# Nanobody mutations against Ruegeria RraB

The binder covers a strongly acidic surface of the ribonuclease E inhibitor RraB from Ruegeria. Glutamates and aspartates spread across its strands, neighbouring loops and a stretch of helix, with a few hydrophobic side chains among them.

Target sequence: MKSETYTEPSEALIAENAIIFQRFEENGVDLRQKLSFEFTIEFPSKQDAEAFVDQARALMRSIEADHRLGKSDATLFCDEDEESVDVTYSVSAKAEVRLISMIEQTLGNLAADHGGSECFWEFPDPANAELSVNSVEELKR

Starting nanobody (VHH): EVQLVESGGGLVQTGDSLRLSCAASGSSFRRYVFAWFRQAPGKQRELVARVNRQGDATYADFAKVRFTISRDTAKQTVYLQMSSLRPEDTAVYYCAVRYRGKKYWGQGTQVTVSS

Structure prediction before any mutation:
């Protein structure tokens, strides 16, 4: 998957994320504002993470342009005692199911080409950003 | 934000087994990458074992045979099972978490293995 165009999300992923957003609303999270989405993938090495980011930038710029988003920000975290690296893309966006699913699918597909984990996303709770983070994994129950 | 409390250390004999526990607070336990480190007096801290978000474990060479790391999401606890302990395993053992671009450390628990 060496495309400079981003991936349309599967209907299954859209349906899954729609349920997750509904559960966030049921828990009192206000989804009608911009949120700081954090998309995280773990890579086995810094070399793998850097290769991923080098290709991901073009795809993310395309999404940003087509959806009138601000510039996303990629950060790498590697502990000096570890080989594995977390890459996190931070995206300020409204909680639009198709958009978030497209970012998740696009980054996840590219990550698979570089040995990355599944793409996982979360966002700080706008009501309590320092203490709470809303995570897709916590709501899959 | 993440708080880690180790327990289970103590004084044991060569050949004994010991299980360390690390209780983790916070709402995102499933997203933590856990590790155990140890530091003997006068030595640099060294990795013992790591368990990623999927439960896959990685071990330092000295730990591969004798130690097992595991995580229990329901109890929000990570374990280090240590077997066939030797005097050179004497150290303070630290639990650590990688989460959202930060590393968090417990206060450590002392393990002392006598001859």

Residues are numbered sequentially along each chain, not by an antibody scheme, and all mutations are in the binder. The structures and binding effects all come from computation, not measurement, and may be mistaken. Each candidate is built on and compared with the running best, initially the starting nanobody.

## Candidate 1

Arg50Pro + Lys103Ser gives a large predicted loss. Arg50 in CDR2 forms a salt bridge with target Glu82, while Lys103 in CDR3 pairs with target Asp79 and Glu82. Both positive charges facing this acidic loop disappear, and the binder can no longer be placed reliably.

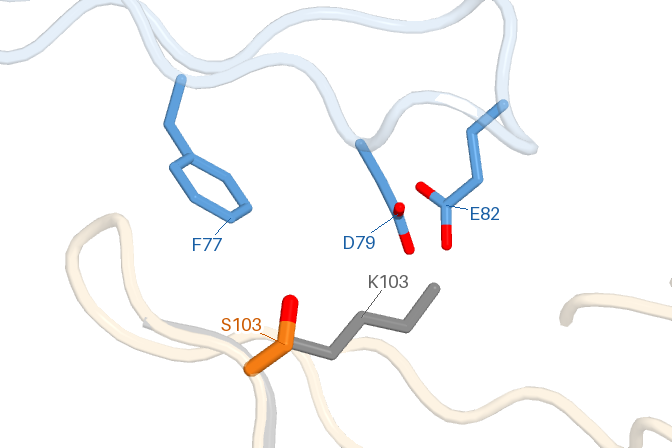
Lys103Ser overlaid on the earlier pose near target Phe77, Asp79 and Glu82, with the old side chain gray, the new one orange and target residues blue. The close-ups each come from a single predicted structure, whose polar contacts are dashed; some don't hold up in repeat predictions, and the text doesn't count them.

## Candidate 2

With Arg31Tyr + Arg98Ser, predicted binding is much weaker. Arg31 in CDR1 rests against target Phe120 and Glu137, and Arg98 in CDR3 forms salt bridges with target Glu42, Glu82 and Asp86. No dependable pose remains, plausibly because serine lacks the reach and charge to engage that cluster.

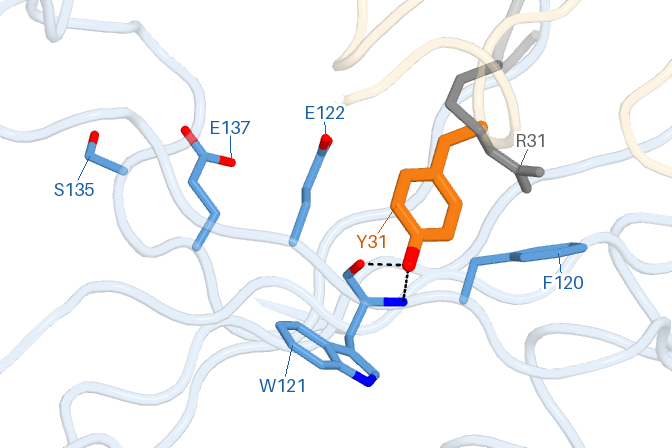
Arg31Tyr beside target Phe120, Glu122 and Glu137.

## Candidate 3

Arg50Met alone causes a large predicted loss. Methionine is long and flexible, but cannot reproduce arginine's salt bridge to target Glu82 or its hydrogen bond to the target Asp81 backbone. The binding mode becomes uncertain, suggesting that length without charge is insufficient here.

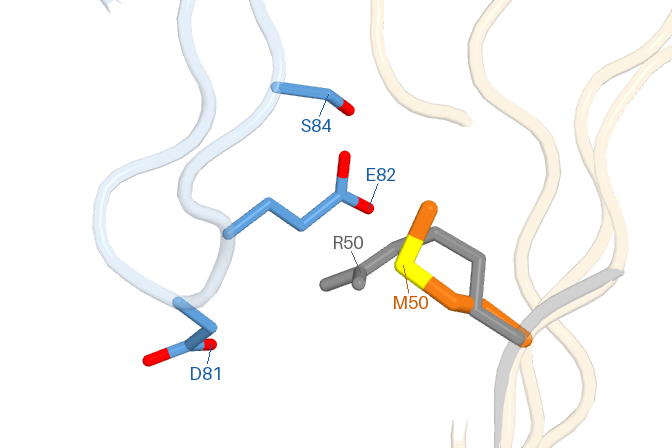
Arg50Met overlaid on the earlier pose, with target Asp81, Glu82 and Ser84.

## Candidate 4

Predicted binding is far weaker with Tyr99Arg + Gly101Gln. In CDR3, Tyr99 hydrogen-bonds to target Glu122 and Gly101 grazes target Phe77. The candidate has no convincing placement despite its extra positive charge. Losing the hydrogen bond or glycine's backbone freedom could be responsible.

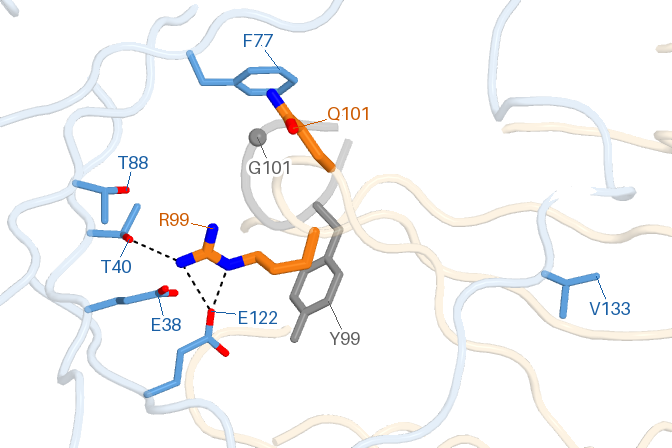
Tyr99Arg + Gly101Gln among target Glu38, Phe77, Glu122 and Val133.

## Candidate 5

Ser27Val + Arg98Val brings a large predicted loss. Ser27 in CDR1 only brushes target Val133 and Glu138, whereas binder Arg98 supplements its salt bridges with a hydrogen bond to target Ser84. Valine can make neither kind of bond, so Arg98Val is the likelier reason that no clear pose emerges.

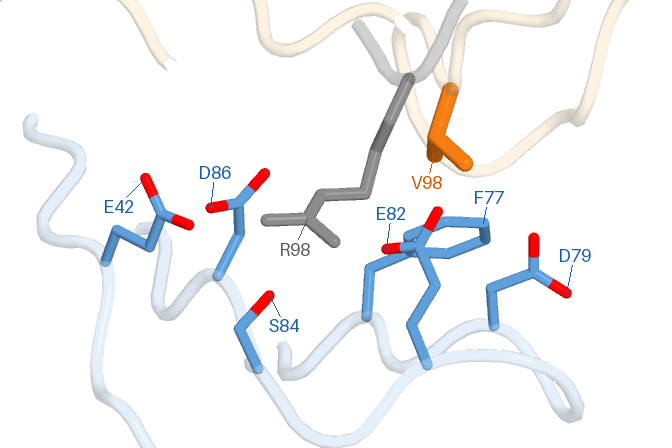
Arg98Val overlaid on the earlier pose, with target Glu42, Glu82, Ser84 and Asp86.

## Candidate 6

Arg31Val brings a large predicted gain and becomes the running best. Arginine lies against target Phe120 and Glu137, while valine makes no lasting contact and the binder shifts. Binder Tyr32 now meets target Thr40 and hydrogen-bonds to target Glu122, and binder Arg50 gains a salt bridge to target Glu42.

In exchange, binder Arg53 loses its bridges to target Glu42 and Asp86, and binder Tyr99 its hydrogen bond to target Glu122. The benefit seems indirect: a smaller side chain may let its neighbours settle more favorably.

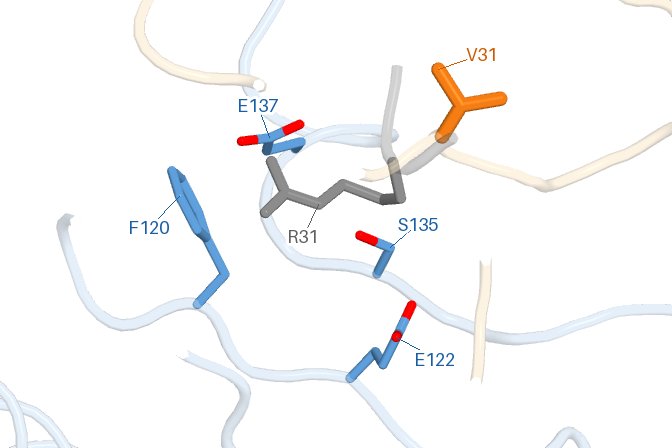
Arg31Val with target Phe120, Glu122, Ser135 and Glu137.

## Candidate 7

Arg30Glu + Lys103Val makes predicted binding much weaker. Arg30 in CDR1 hydrogen-bonds to the target Glu137 backbone, and in the shifted pose binder Lys103 pairs with target Asp79 and Asp81. Glutamate probably introduces repulsion, while valine cannot form salt bridges. Either could explain why the complex becomes poorly defined.

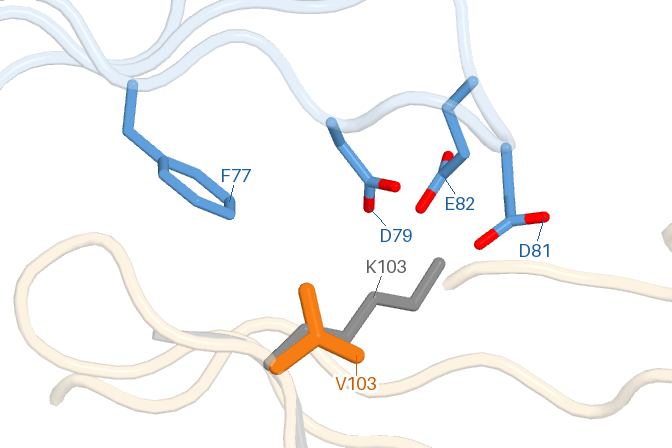
Lys103Val overlaid on the earlier pose, with target Asp79, Asp81 and Glu82.

## Candidate 8

For Ser28Tyr + Arg98Leu, the predicted loss is large. Ser28 in CDR1 hydrogen-bonds to target Glu138, and the salt bridges of binder Arg98 now include target Asp79. Leucine would leave the clustered acids without that counter-charge, though tyrosine's bulk may also contribute to the lack of a reliable pose.

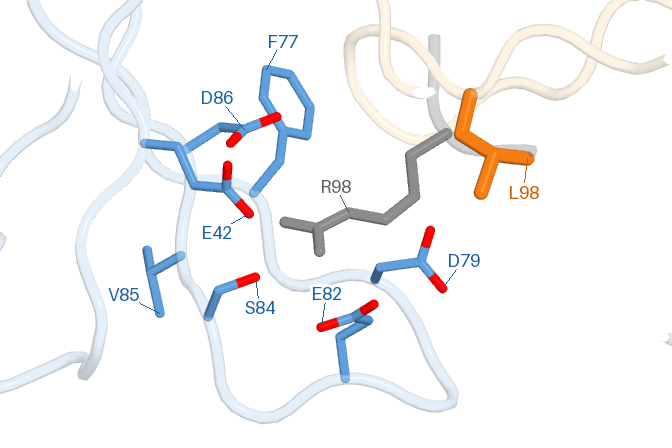
Arg98Leu among target Glu42, Asp79, Glu82 and Asp86.

## Candidate 9

Ser28Asn + Arg98Asn leaves predicted binding far weaker. The same contacts are at stake, and the binder's position is again unresolved. Asparagine can hydrogen-bond, but is probably too short and too neutral to stand in for binder Arg98.

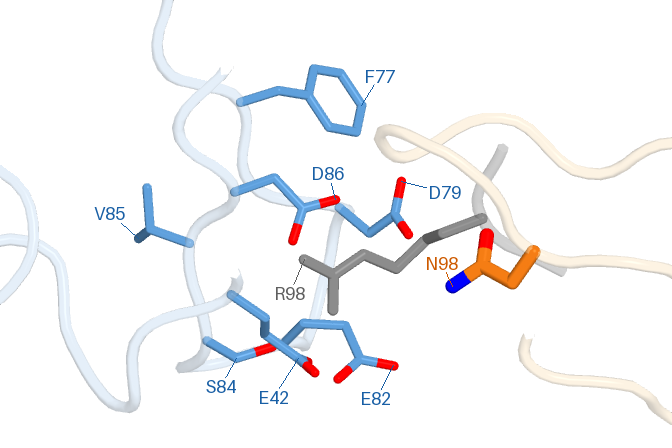
Arg98Asn with target Glu42, Asp79, Glu82, Ser84 and Asp86.

## Candidate 10

A large predicted loss follows from Lys103Met alone. Methionine resembles lysine's hydrocarbon stem but lacks the charged tip that pairs with target Asp79 and Asp81. No trustworthy pose survives, which points to the charge as the important feature.

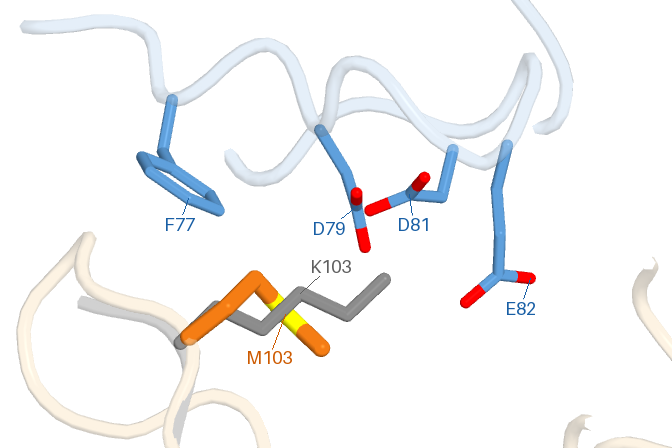
Lys103Met overlaid on the earlier pose, with target Phe77, Asp79 and Asp81.

## Candidate 11

With Arg100Leu, predicted binding is weaker. Arg100 in CDR3 forms a salt bridge with target Glu38 and leans on target Glu122, whereas leucine merely rests against that Glu38. Binder Tyr32 gains a hydrogen bond to target Thr40, and binder Gln54 loses its packing against target Glu118. The salt bridge appears useful, although the binder docks without it.

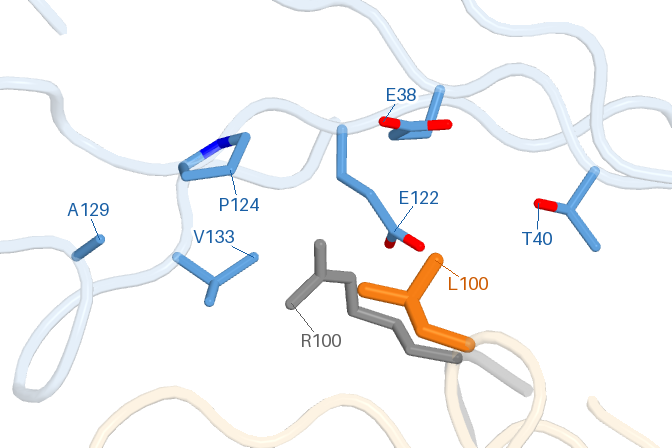
Arg100Leu near target Glu38, Glu122 and Val133.

## Candidate 12

With Ser28Asn + Gln54Glu, predicted binding is stronger, and both mutations join the running best. Binder Asn28 gives up serine's hydrogen bond to target Glu138 and only skims the surface. In CDR2, Glu54 keeps glutamine's hydrogen bond to the target Glu118 backbone and trades contact with target Phe120 for Ser117.

These contacts do not explain the gain, especially as Glu54 sits near the like charge of target Glu118, and neither mutation can be credited alone. Tolerance of Asn28 does suggest that Arg98Asn drives the loss in candidate 9.

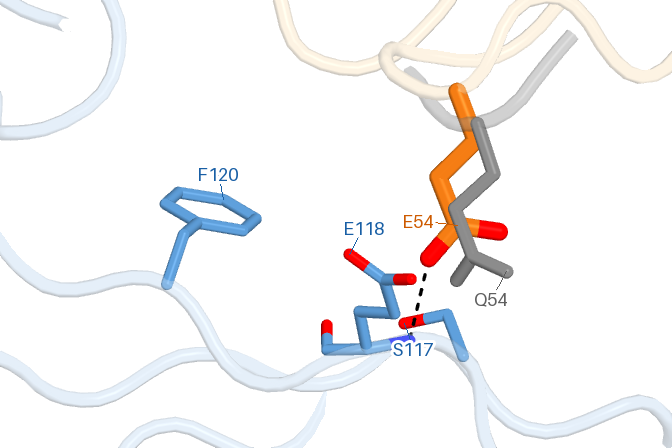
Gln54Glu beside target Ser117, Glu118 and Phe120.

## Candidate 13

Asn52Arg produces a predicted loss. This CDR2 position exchanges a hydrogen bond to target Glu42 for a salt bridge and reaches target Ser117, while binder Tyr99 regains its bond to target Glu122. However, packing is lost between binder Tyr32 and target Thr40 and Phe120, and between binder Arg30 and target Glu137. Accommodating arginine may cost more than its charge repays.

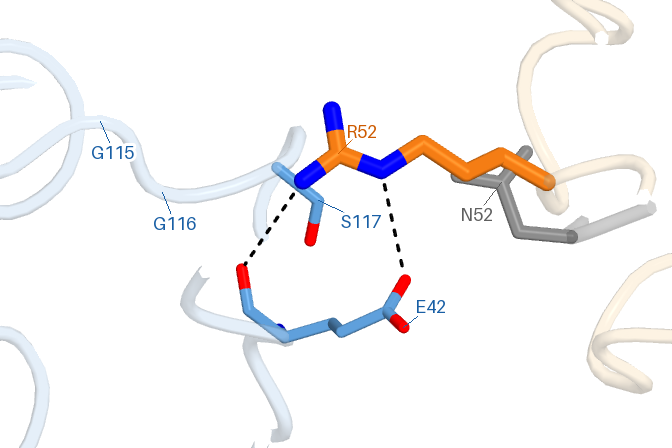
Arg52 replacing Asn52, with target Glu42 and Ser117.

## Candidate 14

Asp56Ile + Gly101Met leaves predicted binding about the same and is not carried forward. Position 56 in CDR2 has no persistent contact before or after. Binder Met101 spreads over target Thr75, Leu76, Phe77 and Thr88, well beyond glycine's reach, but binder Asn52 loses its hydrogen bond to target Glu42. These effects may cancel.

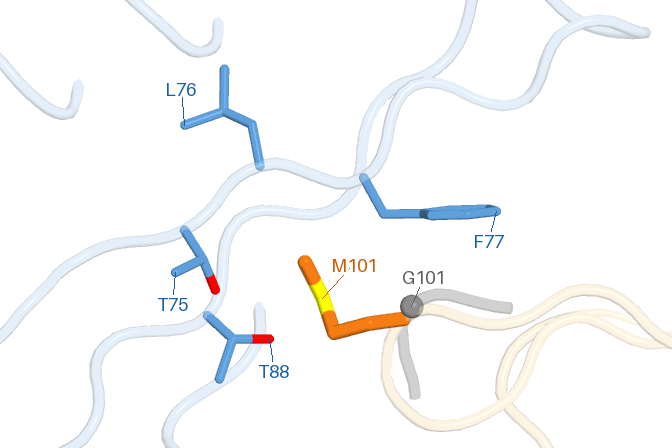
Gly101Met with target Thr75, Leu76, Phe77 and Thr88.

## Candidate 15

Asn28Asp + Phe29Tyr results in a large predicted loss. Both original CDR1 residues lightly touch target Glu138; neither replacement holds a contact, and the binder moves. Such marginal contacts explain little, though repulsion of the aspartate or a reshaped loop is possible.

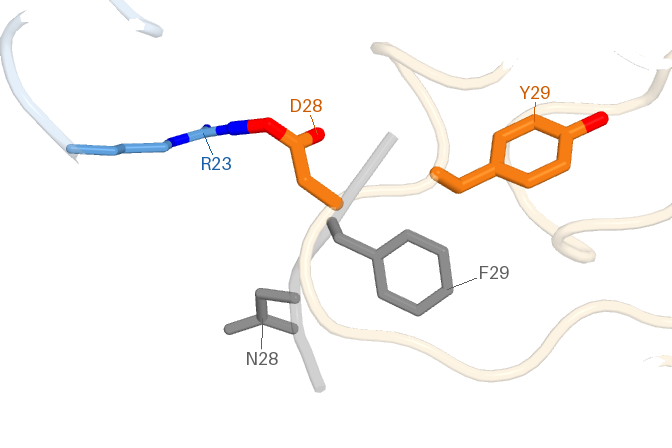
Asn28Asp + Phe29Tyr with target Arg23, the old binder overlaid on the new pose.

## Candidate 16

Predicted binding is much weaker for Tyr32Lys + Arg98Tyr. Tyr32 in CDR1 lies against target Thr40 and Phe120 and bonds to target Glu122, while binder Arg98 engages the acidic cluster. Net charge is preserved, yet no credible pose results, suggesting that where the charge sits matters.

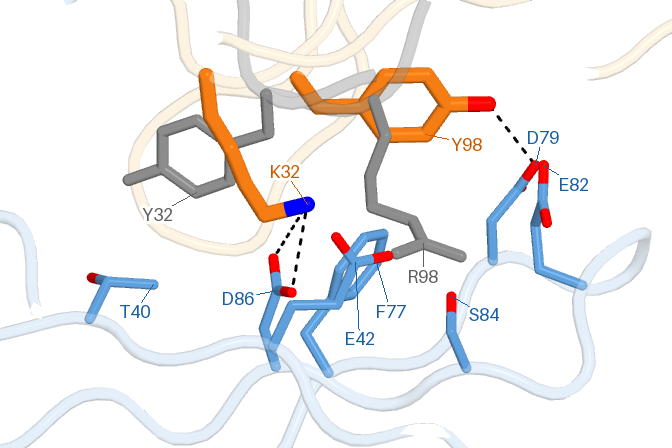
Tyr32Lys + Arg98Tyr among target Thr40, Glu42, Asp79, Glu82 and Asp86.

## Candidate 17

Tyr32Arg + Tyr99Leu gives a large predicted loss. Binder Arg32 contacts target Thr40 and forms a salt bridge with target Glu122, but lacks tyrosine's contact with target Phe120. Binder position 99 loses a glancing contact with target Val133, and binder Arg30 its bridge to target Glu137. Aromatic packing may outweigh the added charge, though the mutations are not tested separately.

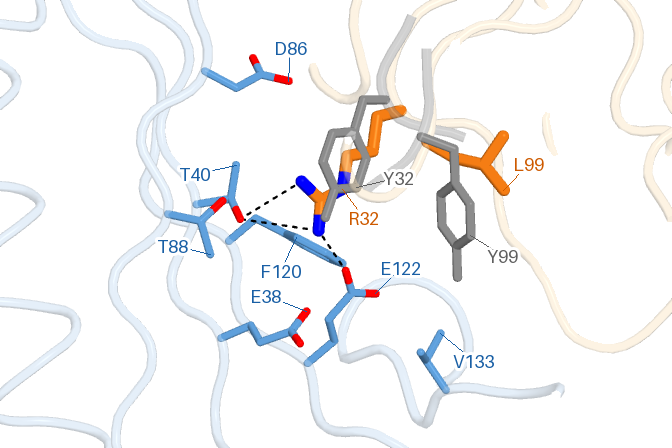
Tyr32Arg + Tyr99Leu with target Thr40, Phe120, Glu122 and Val133.

## What this target wants from a binder

The overall best is candidate 12, carrying Ser28Asn + Arg31Val + Gln54Glu. Its interface is confidently modelled, and its predicted binding is much stronger than the starting nanobody's.

Final sequence: EVQLVESGGGLVQTGDSLRLSCAASGSNFRVYVFAWFRQAPGKQRELVARVNREGDATYADFAKVRFTISRDTAKQTVYLQMSSLRPEDTAVYYCAVRYRGKKYWGQGTQVTVSS

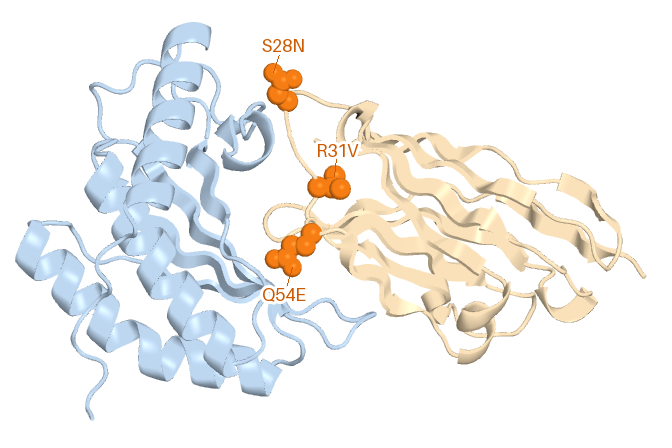
The whole final complex, with the target pale blue, the binder pale orange and side chains that differ from the start as orange spheres.

The predictions favor long, positive side chains at binder positions 50, 98 and 103, facing the target's Glu42 and its acids from Asp79 to Asp86. Single mutations support Arg50 and Lys103. Every replacement of Arg98 accompanies a large predicted loss, though always alongside another mutation. Binder Arg100 adds a seemingly less critical bridge to target Glu38, and framework Phe37, Arg45 and Trp105 meet target Asp81.

Around this core, the predictions favor valine over arginine at binder position 31, asparagine over arginine at 52, Asn28 and Glu54 as a pair, and probably an aromatic ring at 32. They argue against neutralizing the positive anchors, even with side chains of similar length, and against adding positive charge at the expense of existing packing.